Redesigning a minibinder for a bacterial reductase

The target is a bacterial 3-oxoacyl-[acyl-carrier protein] reductase.

Target sequence: MTDDSSNRGQANYSAAKAGLQGFTKTLAIELGPFGINVNAVAPGFIVTEMTRQTAQRIGMDFEENQKRAAERVPLRRVGQPEDVANVIAFLVSDDASYVSGQVIYVNGGSR

Starting design, a 72-residue minibinder: RHEELLERARRRTEEFRRRMARETGAPNVGMLVVPRVREGGRLRLALFMALDMPEEAFERVRDLAERAARAV

Computed backbone of the complex, before any changes:
């Protein structure tokens, strides 16, 4: 018996990634003639202070959960909001003036 | 002129978000358009998509990203 919810989750995630790539490229092509770059960022596992507070409120061991999550990430750490914000800042900066139509996965090398 | 294009981009991004939420069944599909207007009125857009990020975490990332974009 297949685990339909697990399989659907992975297929849905892959379909969403493909959809984001197509949408981003289409918008970039349409807006490029106006001198407008369009790129997208998709994060991996991101930890916030609210994530810690929620874990403590429901009795979860936040440190152990974060450690387990980090073991699954090639860079061996969970992401922070700044990891995402820094990439967004680069993509809208003058240093990225010829970068358009791209999707950047900010996930520490995760799938 | 860029204001109209930005509003169109925001509207299309929201339509895309709704479609992805419907097609994937994911409970928390978030998308954000982060604009920066350069000197001379040229516009750069960064989209941010999260599929199952809690709303509170999404809002924190949004706030940081928008502030970081203004700083560059």
């Amino acid at each position: 018996m297949t685990d339909d919810s697990s399989n659907r989750g992975q297929a849905n995630y892959s379909a969403a990634k493909a959809g984001l790539q197509g949408f981003t490229k289409t918008l970039a092509i349409e807006l490029g003639p106006f001198g407008i770059n369009v790129n997208a960022v998709a994060p991996g596992f991101i930890v916030t202070e609210m994530t810690r507070q929620t874990a403590q409120r429901i009795g979860m061991d936040f440190e152990e959960n974060q450690k387990r999550a980090a073991e699954r990430v090639p860079l061996r750490r969970v992401g922070q909001p700044e990891d995402v914000a820094n990439v967004i800042a680069f993509l809208v900066s003058d240093d990225a003036s010829y970068v358009s139509g791209q999707v950047i996965y900010v996930n520490g090398g995760s799938r | 002129r860029h204001e109209e294009l930005l509003e169109r981009a925001r509207r299309r991004t929201e339509e895309f978000r709704r479609r992805m939420a419907r097609e994937t069944g994911a409970p928390n599909v978030g998308m954000l358009v982060v604009p920066r207007v350069r000197e001379g009125g040229r516009l750069r857009l960064a989209l941010f998509m999260a599929l199952d990020m809690p709303e509170e975490a999404f809002e924190r990332v949004r706030d940081l990203a928008e502030r970081a974009a203004r700083a560059v």

All structures and binding outcomes here come from prediction rather than measurement.

Q: What does L to Y at position 47, in the binder's second strand, do to the starting design?

A: The variant is predicted to bind worse. L47 pairs its backbone with the target's N39 and V41 and rests its side chain against F23, V38 and A40. Tyrosine keeps all this, reaches the target's L20 and hydrogen-bonds to its T24, while binder L51 loses touch with target A16. The large ring may crowd the site despite its extra contacts. The start remains the running best.

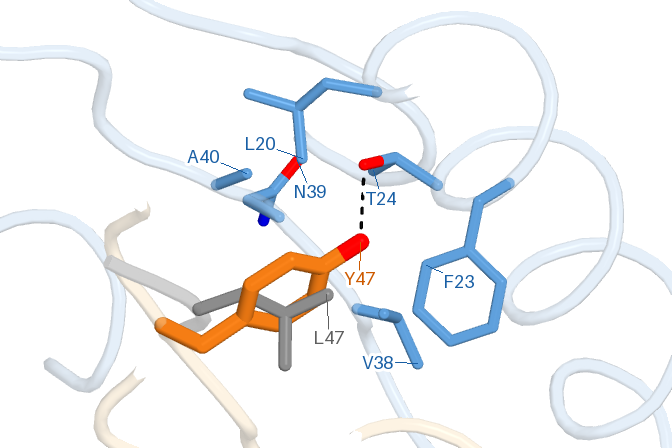
L to Y at binder position 47 near target L20, F23, T24 and V38, with the old side chain gray, the new one orange and target residues blue. Throughout, dashed lines are the polar contacts of just the one model drawn; the discussion ignores those that don't recur across predictions.

Q: What about F to L at position 48, the next residue along the strand?

A: Predicted affinity increases, and this variant becomes the running best. Phenylalanine lies against the target's V41, P43, V84 and I88, and leucine holds on to these apart from V84. A smaller, more flexible hydrophobic side chain may settle into this nonpolar patch more comfortably than a rigid ring.

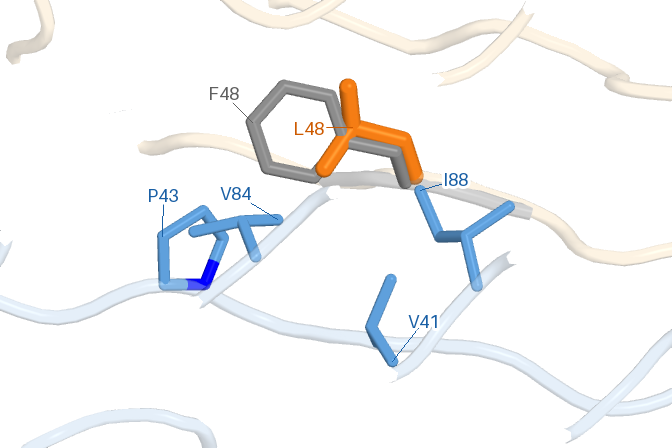
F to L at binder position 48, with target V41, P43, V84 and I88.

Q: With L48 in place, how does L to R at position 64, in the second helix, fare?

A: The prediction is essentially unchanged, so L64 stays. Both side chains touch the target's P81 and E82, and arginine also reaches A85. Binder A68 picks up target A85 while binder R60 lets go of P81. Arginine could in principle pair with E82, but no salt bridge appears.

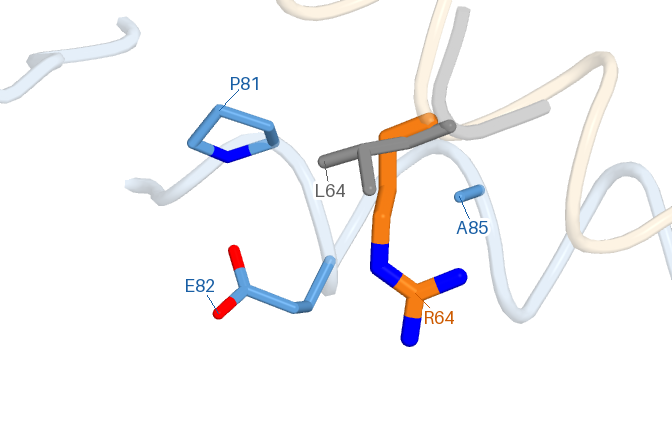
L to R at binder position 64, with target P81, E82 and A85.

Q: What follows from L to Q at position 48?

A: The variant underperforms in silico by a wide margin. Glutamine still touches the target's V41 but loses P43 and I88. It is close to leucine in size, so polarity is the likely problem: its amide finds no hydrogen-bond partner in this hydrophobic patch. L48 is retained.

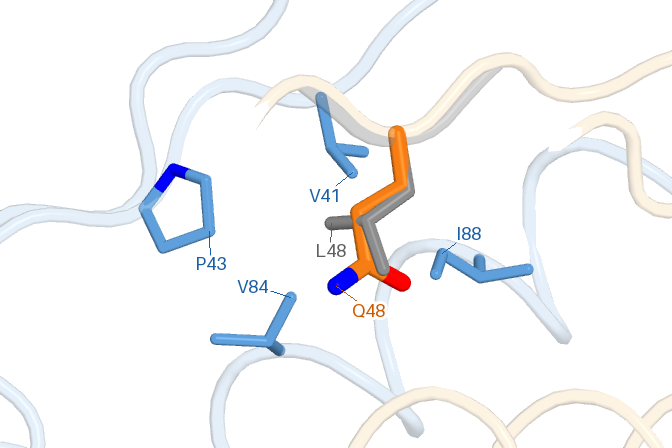
L to Q at binder position 48, with target V41, P43, V84 and I88.

Q: How does the design respond to A to N at position 46, also in the second strand?

A: Predicted affinity decreases sharply. Alanine touches the target's I88, and asparagine adds A40. Elsewhere, binder L5 and R12 gain target L31 and L27 respectively, and binder M49 loses target A16. The amide probably sits in a tight, largely nonpolar space beside the paired strands, where burying it is costly.

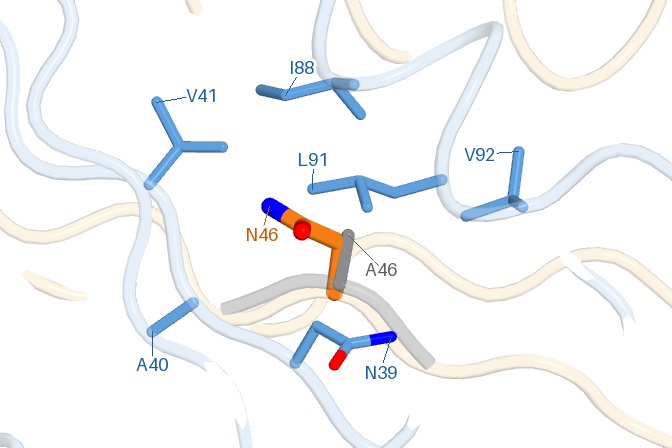
A to N at binder position 46, with target N39, A40, V41 and I88.

Q: And A to T at position 46?

A: The predicted effect is negative, though less so than with asparagine. Threonine likewise touches the target's A40 and I88. Binder R12 again gains target L27, and binder L47 loses target V38. Both replacements add bulk and polarity, so either property could be responsible. The running best keeps A46.

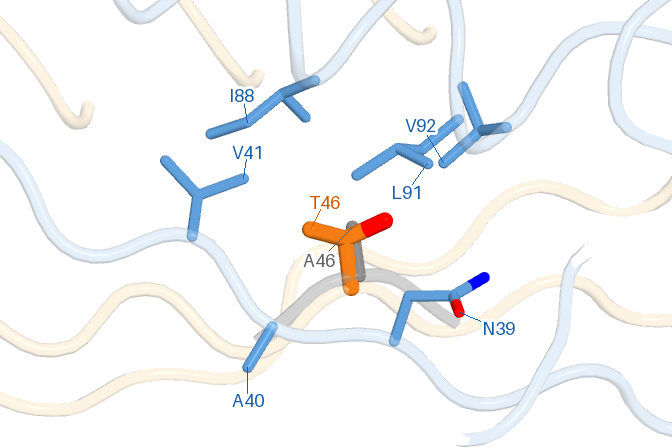
A to T at binder position 46, with target N39, A40, V41 and I88.

Q: What comes of M to A at position 20, in the first helix?

A: The variant is predicted to bind about as well as the running best, which stays as it is. Methionine leans on the target's A16, whereas alanine makes no consistent contact with the target. This suggests that the methionine contributes little to the interface.

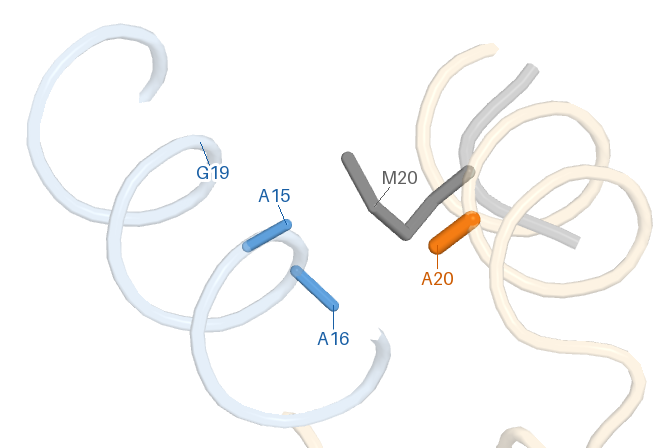
M to A at binder position 20, with target A15, A16 and G19.

Q: What is the effect of R to Q at position 36, in the first strand?

A: The predicted effect is neutral, and R36 stays. Glutamine rests on the target's V92 just as arginine does, and binder T24 gains a contact with target A16. Both side chains have a stretch of methylene groups, which may be all that V92 needs from this position.

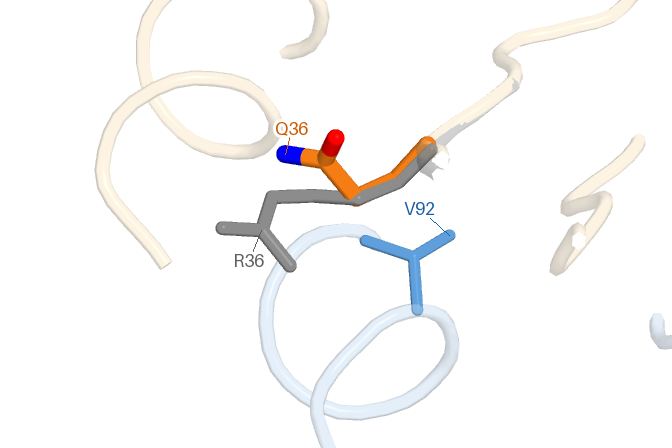
R to Q at binder position 36, with target V92.

Q: How does A to L at position 69, late in the second helix, turn out?

A: It is predicted to bind much worse. Alanine only grazes the target's A89 and V92. Leucine makes firmer contact with V92, but binder V72 comes away from target S93. One plausible reading is that the larger side chain props the end of the helix away from the target.

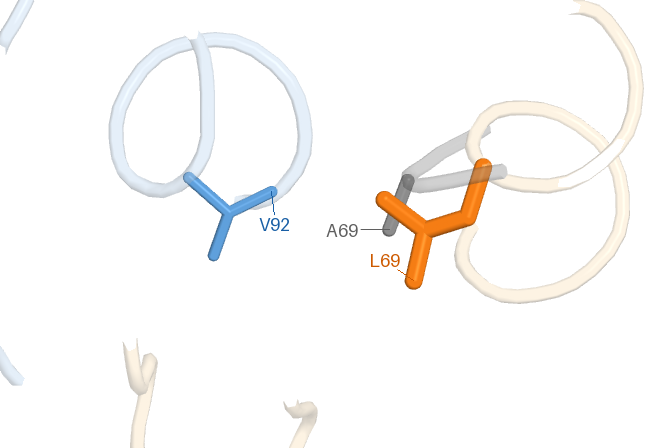
A to L at binder position 69, with target V92.

Q: What about A to I at position 69?

A: Predicted affinity decreases, less steeply than with leucine. Isoleucine also meets the target's V92, and binder V72 again loses target S93, while binder L51 loses target A16. Since two differently shaped side chains disturb the same neighbor, a shortage of room seems likely. A69 remains.

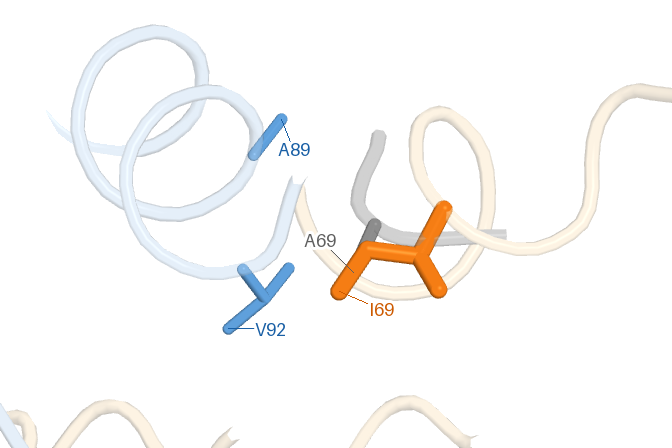
A to I at binder position 69, with target A89 and V92.

Q: What happens with M to Y at position 53, in the loop after the second strand?

A: This variant outperforms the running best in silico and takes its place, carrying L48 and Y53 forward. Tyrosine keeps methionine's contacts with the target's P43 and I46 and adds a hydrogen bond to the backbone of G44. Binder R44 also gains a hydrogen bond to target N37, and binder L47 reaches target L27. The benefit probably comes from a ring that covers nonpolar surface while placing its hydroxyl beside a backbone partner.

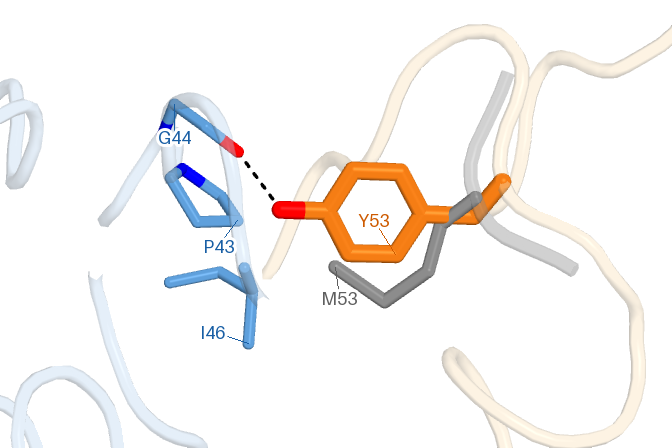
M to Y at binder position 53, with target P43, G44 and I46.

Q: On this new background, what does A to S at position 57, in the second helix, do?

A: The predicted effect is negative. Alanine merely brushes the target's T48, whereas serine hydrogen-bonds to it. Binder R44 and P54 gain target S93 and M50 respectively. However, R44 loses its hydrogen bond to target N37, L47 loses target L27, and M49 loses target K17. The new bond may not repay the cost of taking a hydroxyl out of water, and alanine is also the better helix former.

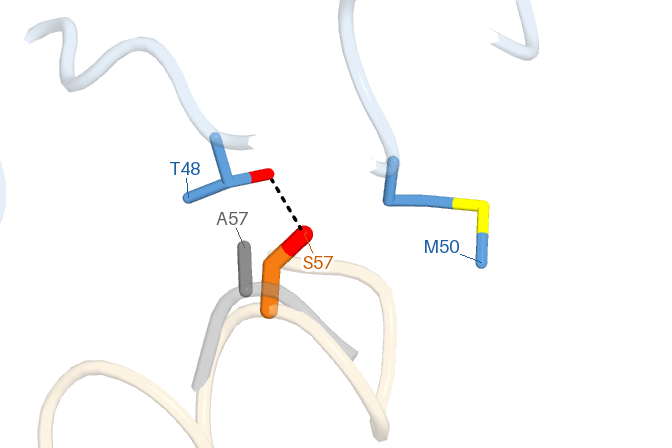
A to S at binder position 57, with target T48 and M50.

Q: How does A to R at position 26, in the loop after the first helix, compare?

A: It underperforms in silico. Alanine has only a glancing contact with the target's N12. Arginine stretches out to lie against Y13 and hydrogen-bond to the backbone of G9, and binder R44 and V72 gain target S93 and A89 respectively. The losses at binder R44, L47 and M49 match those of the previous variant. Because they recur with unrelated replacements, they may be small shifts in the model, and the contacts leave this result unexplained.

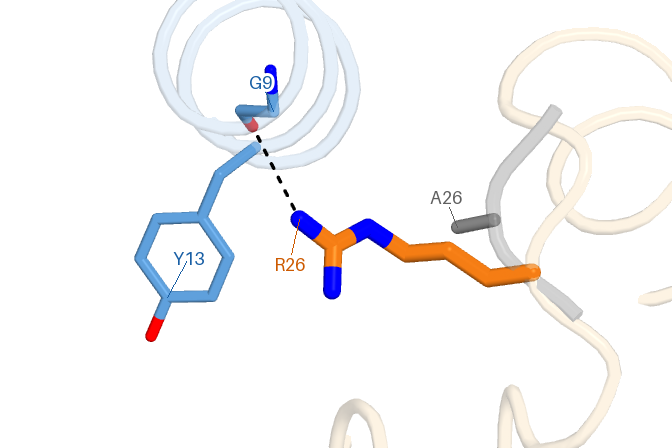
A to R at binder position 26, with target G9 and Y13.

Q: What results from R to E at position 60, a charge reversal in the second helix?

A: The variant is predicted to bind worse. Arginine lies against the target's P81. Glutamate turns instead to T48 and E49, hydrogen-bonding to the backbone of E49. Binder A57, P54 and R44 pick up contacts, and the same losses at R44, L47 and M49 return. A negative charge near the target's E49 and E82 may be unfavorable, so R60 staying in place makes chemical sense.

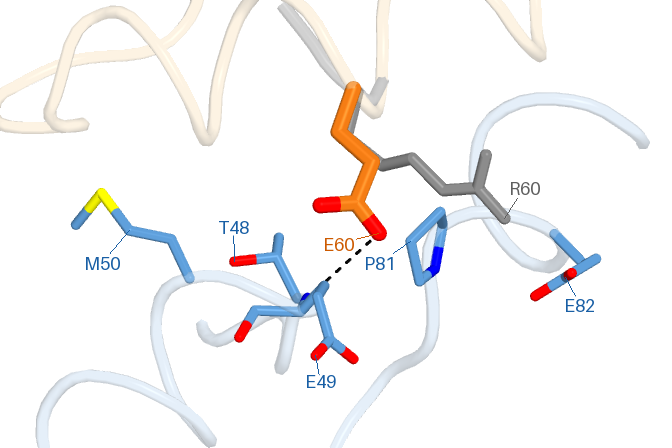
R to E at binder position 60, with target T48, E49, P81 and E82.

Q: Back in the first helix, what about M to L at position 20?

A: Predicted affinity decreases. In the current running best, methionine only skims the target's A15, A16 and G19. Leucine presses on A16, but hydrogen bonds from binder D52 to target Y13 and from binder R44 to target N37 disappear, as does the contact of binder M49 with target K17. Since alanine was tolerated earlier, leucine's branched shape may be awkward against this flat stretch of helix.

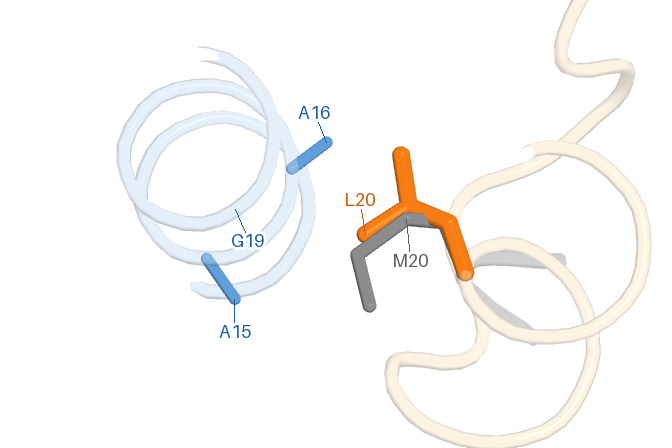
M to L at binder position 20, with target A15, A16 and G19.

Q: What does R to K at position 42, in the loop before the second strand, bring?

A: Predicted affinity holds about steady, and R42 stays. Either side chain makes only faint contact with the target's G35, and the one addition is between binder Y53 and target M1. Exchanging positive residues at the edge of the interface seems to matter little.

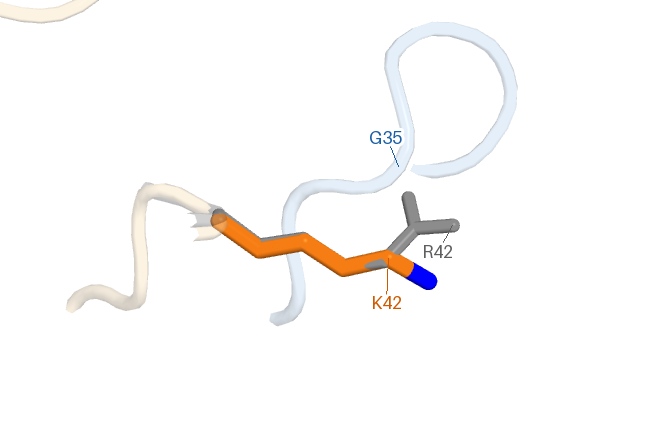
R to K at binder position 42, with target G35.

Q: How does L to V at position 47 fare?

A: It performs about the same in silico, so L47 remains. Valine gives up the target's F23, L27 and V38 but keeps A40 and the backbone hydrogen bonds to N39 and V41. Its natural preference for strands may offset the lost contacts. Taken with the tyrosine variant, this suggests that the site tolerates a smaller side chain more readily than a larger one.

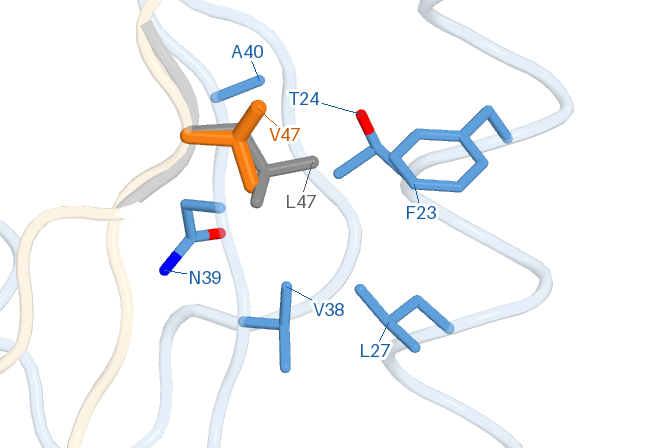
L to V at binder position 47, with target F23, L27, V38 and A40.

Q: What is the outcome of L to W at position 45, in the same strand?

A: The predicted effect is strongly negative. Leucine nestles against the target's I36 and V38. Tryptophan keeps the backbone hydrogen bonds to N37 and N39 but loses both side-chain contacts. Binder L5 also loses target I36, L47 loses target L27, and R44 loses its hydrogen bond to target N37. The ring is probably too large for the site and unsettles its surroundings.

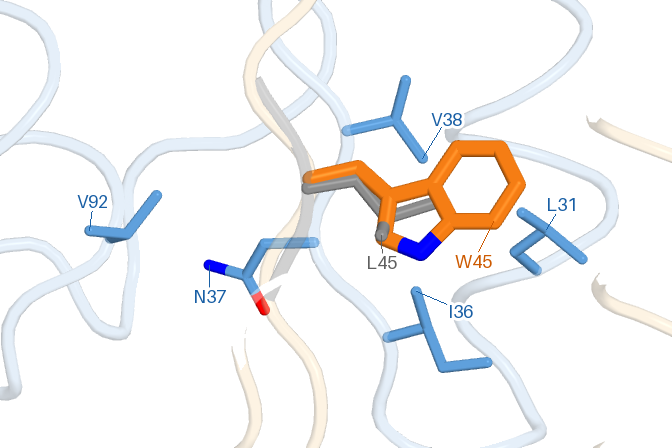
L to W at binder position 45, with target L31, I36, N37 and V38.

The best design overall carries F to L at position 48 and M to Y at position 53. It is predicted to bind better than the start, and its modelled interface is confident.

Final design: RHEELLERARRRTEEFRRRMARETGAPNVGMLVVPRVREGGRLRLALLMALDYPEEAFERVRDLAERAARAV

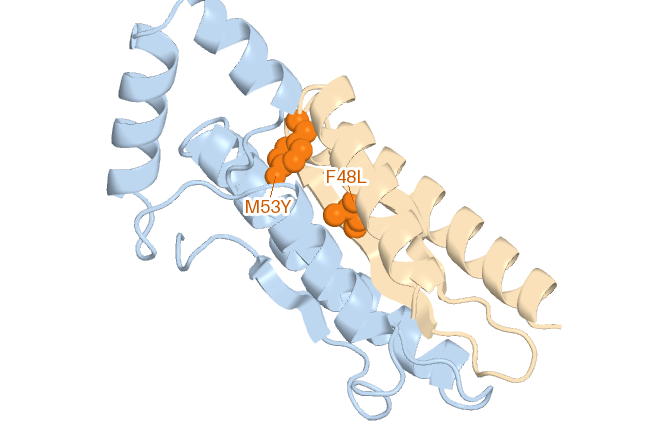
The whole final complex, with the target pale blue, the binder pale orange and the side chains that differ from the start as orange spheres.

The predictions favor a binder whose strand pairs, through positions 45, 47 and 49, with the backbone of the target's N37, N39 and V41. Along that strand they favor modest nonpolar side chains: leucine at 45 against target I36 and V38, alanine at 46, leucine or valine at 47, and leucine at 48 against target P43 and I88. Just beyond it, tyrosine at 53 covers target P43 and I46 and bonds to the backbone of G44.

The binder's helices flank this strand, with F16 on target L20 and F23, and V61 and A65 on the target helix running from P81 to I88. Salt bridges join binder R12 to target E30, and binder R36, R38 and R44 to target D94. Of these positions only 36 was varied, and it tolerates glutamine. Positions 42 and 64 also accept the replacements tried.

The predictions weigh against large aromatic rings at 45, 47 and 48, polar side chains at 46 and 48, added bulk at 69, leucine at 20 and glutamate at 60. They also prefer alanine to serine at 57 and to arginine at 26, even though both replacements form new hydrogen bonds. On this target, a comfortable fit appears to matter more than extra contact.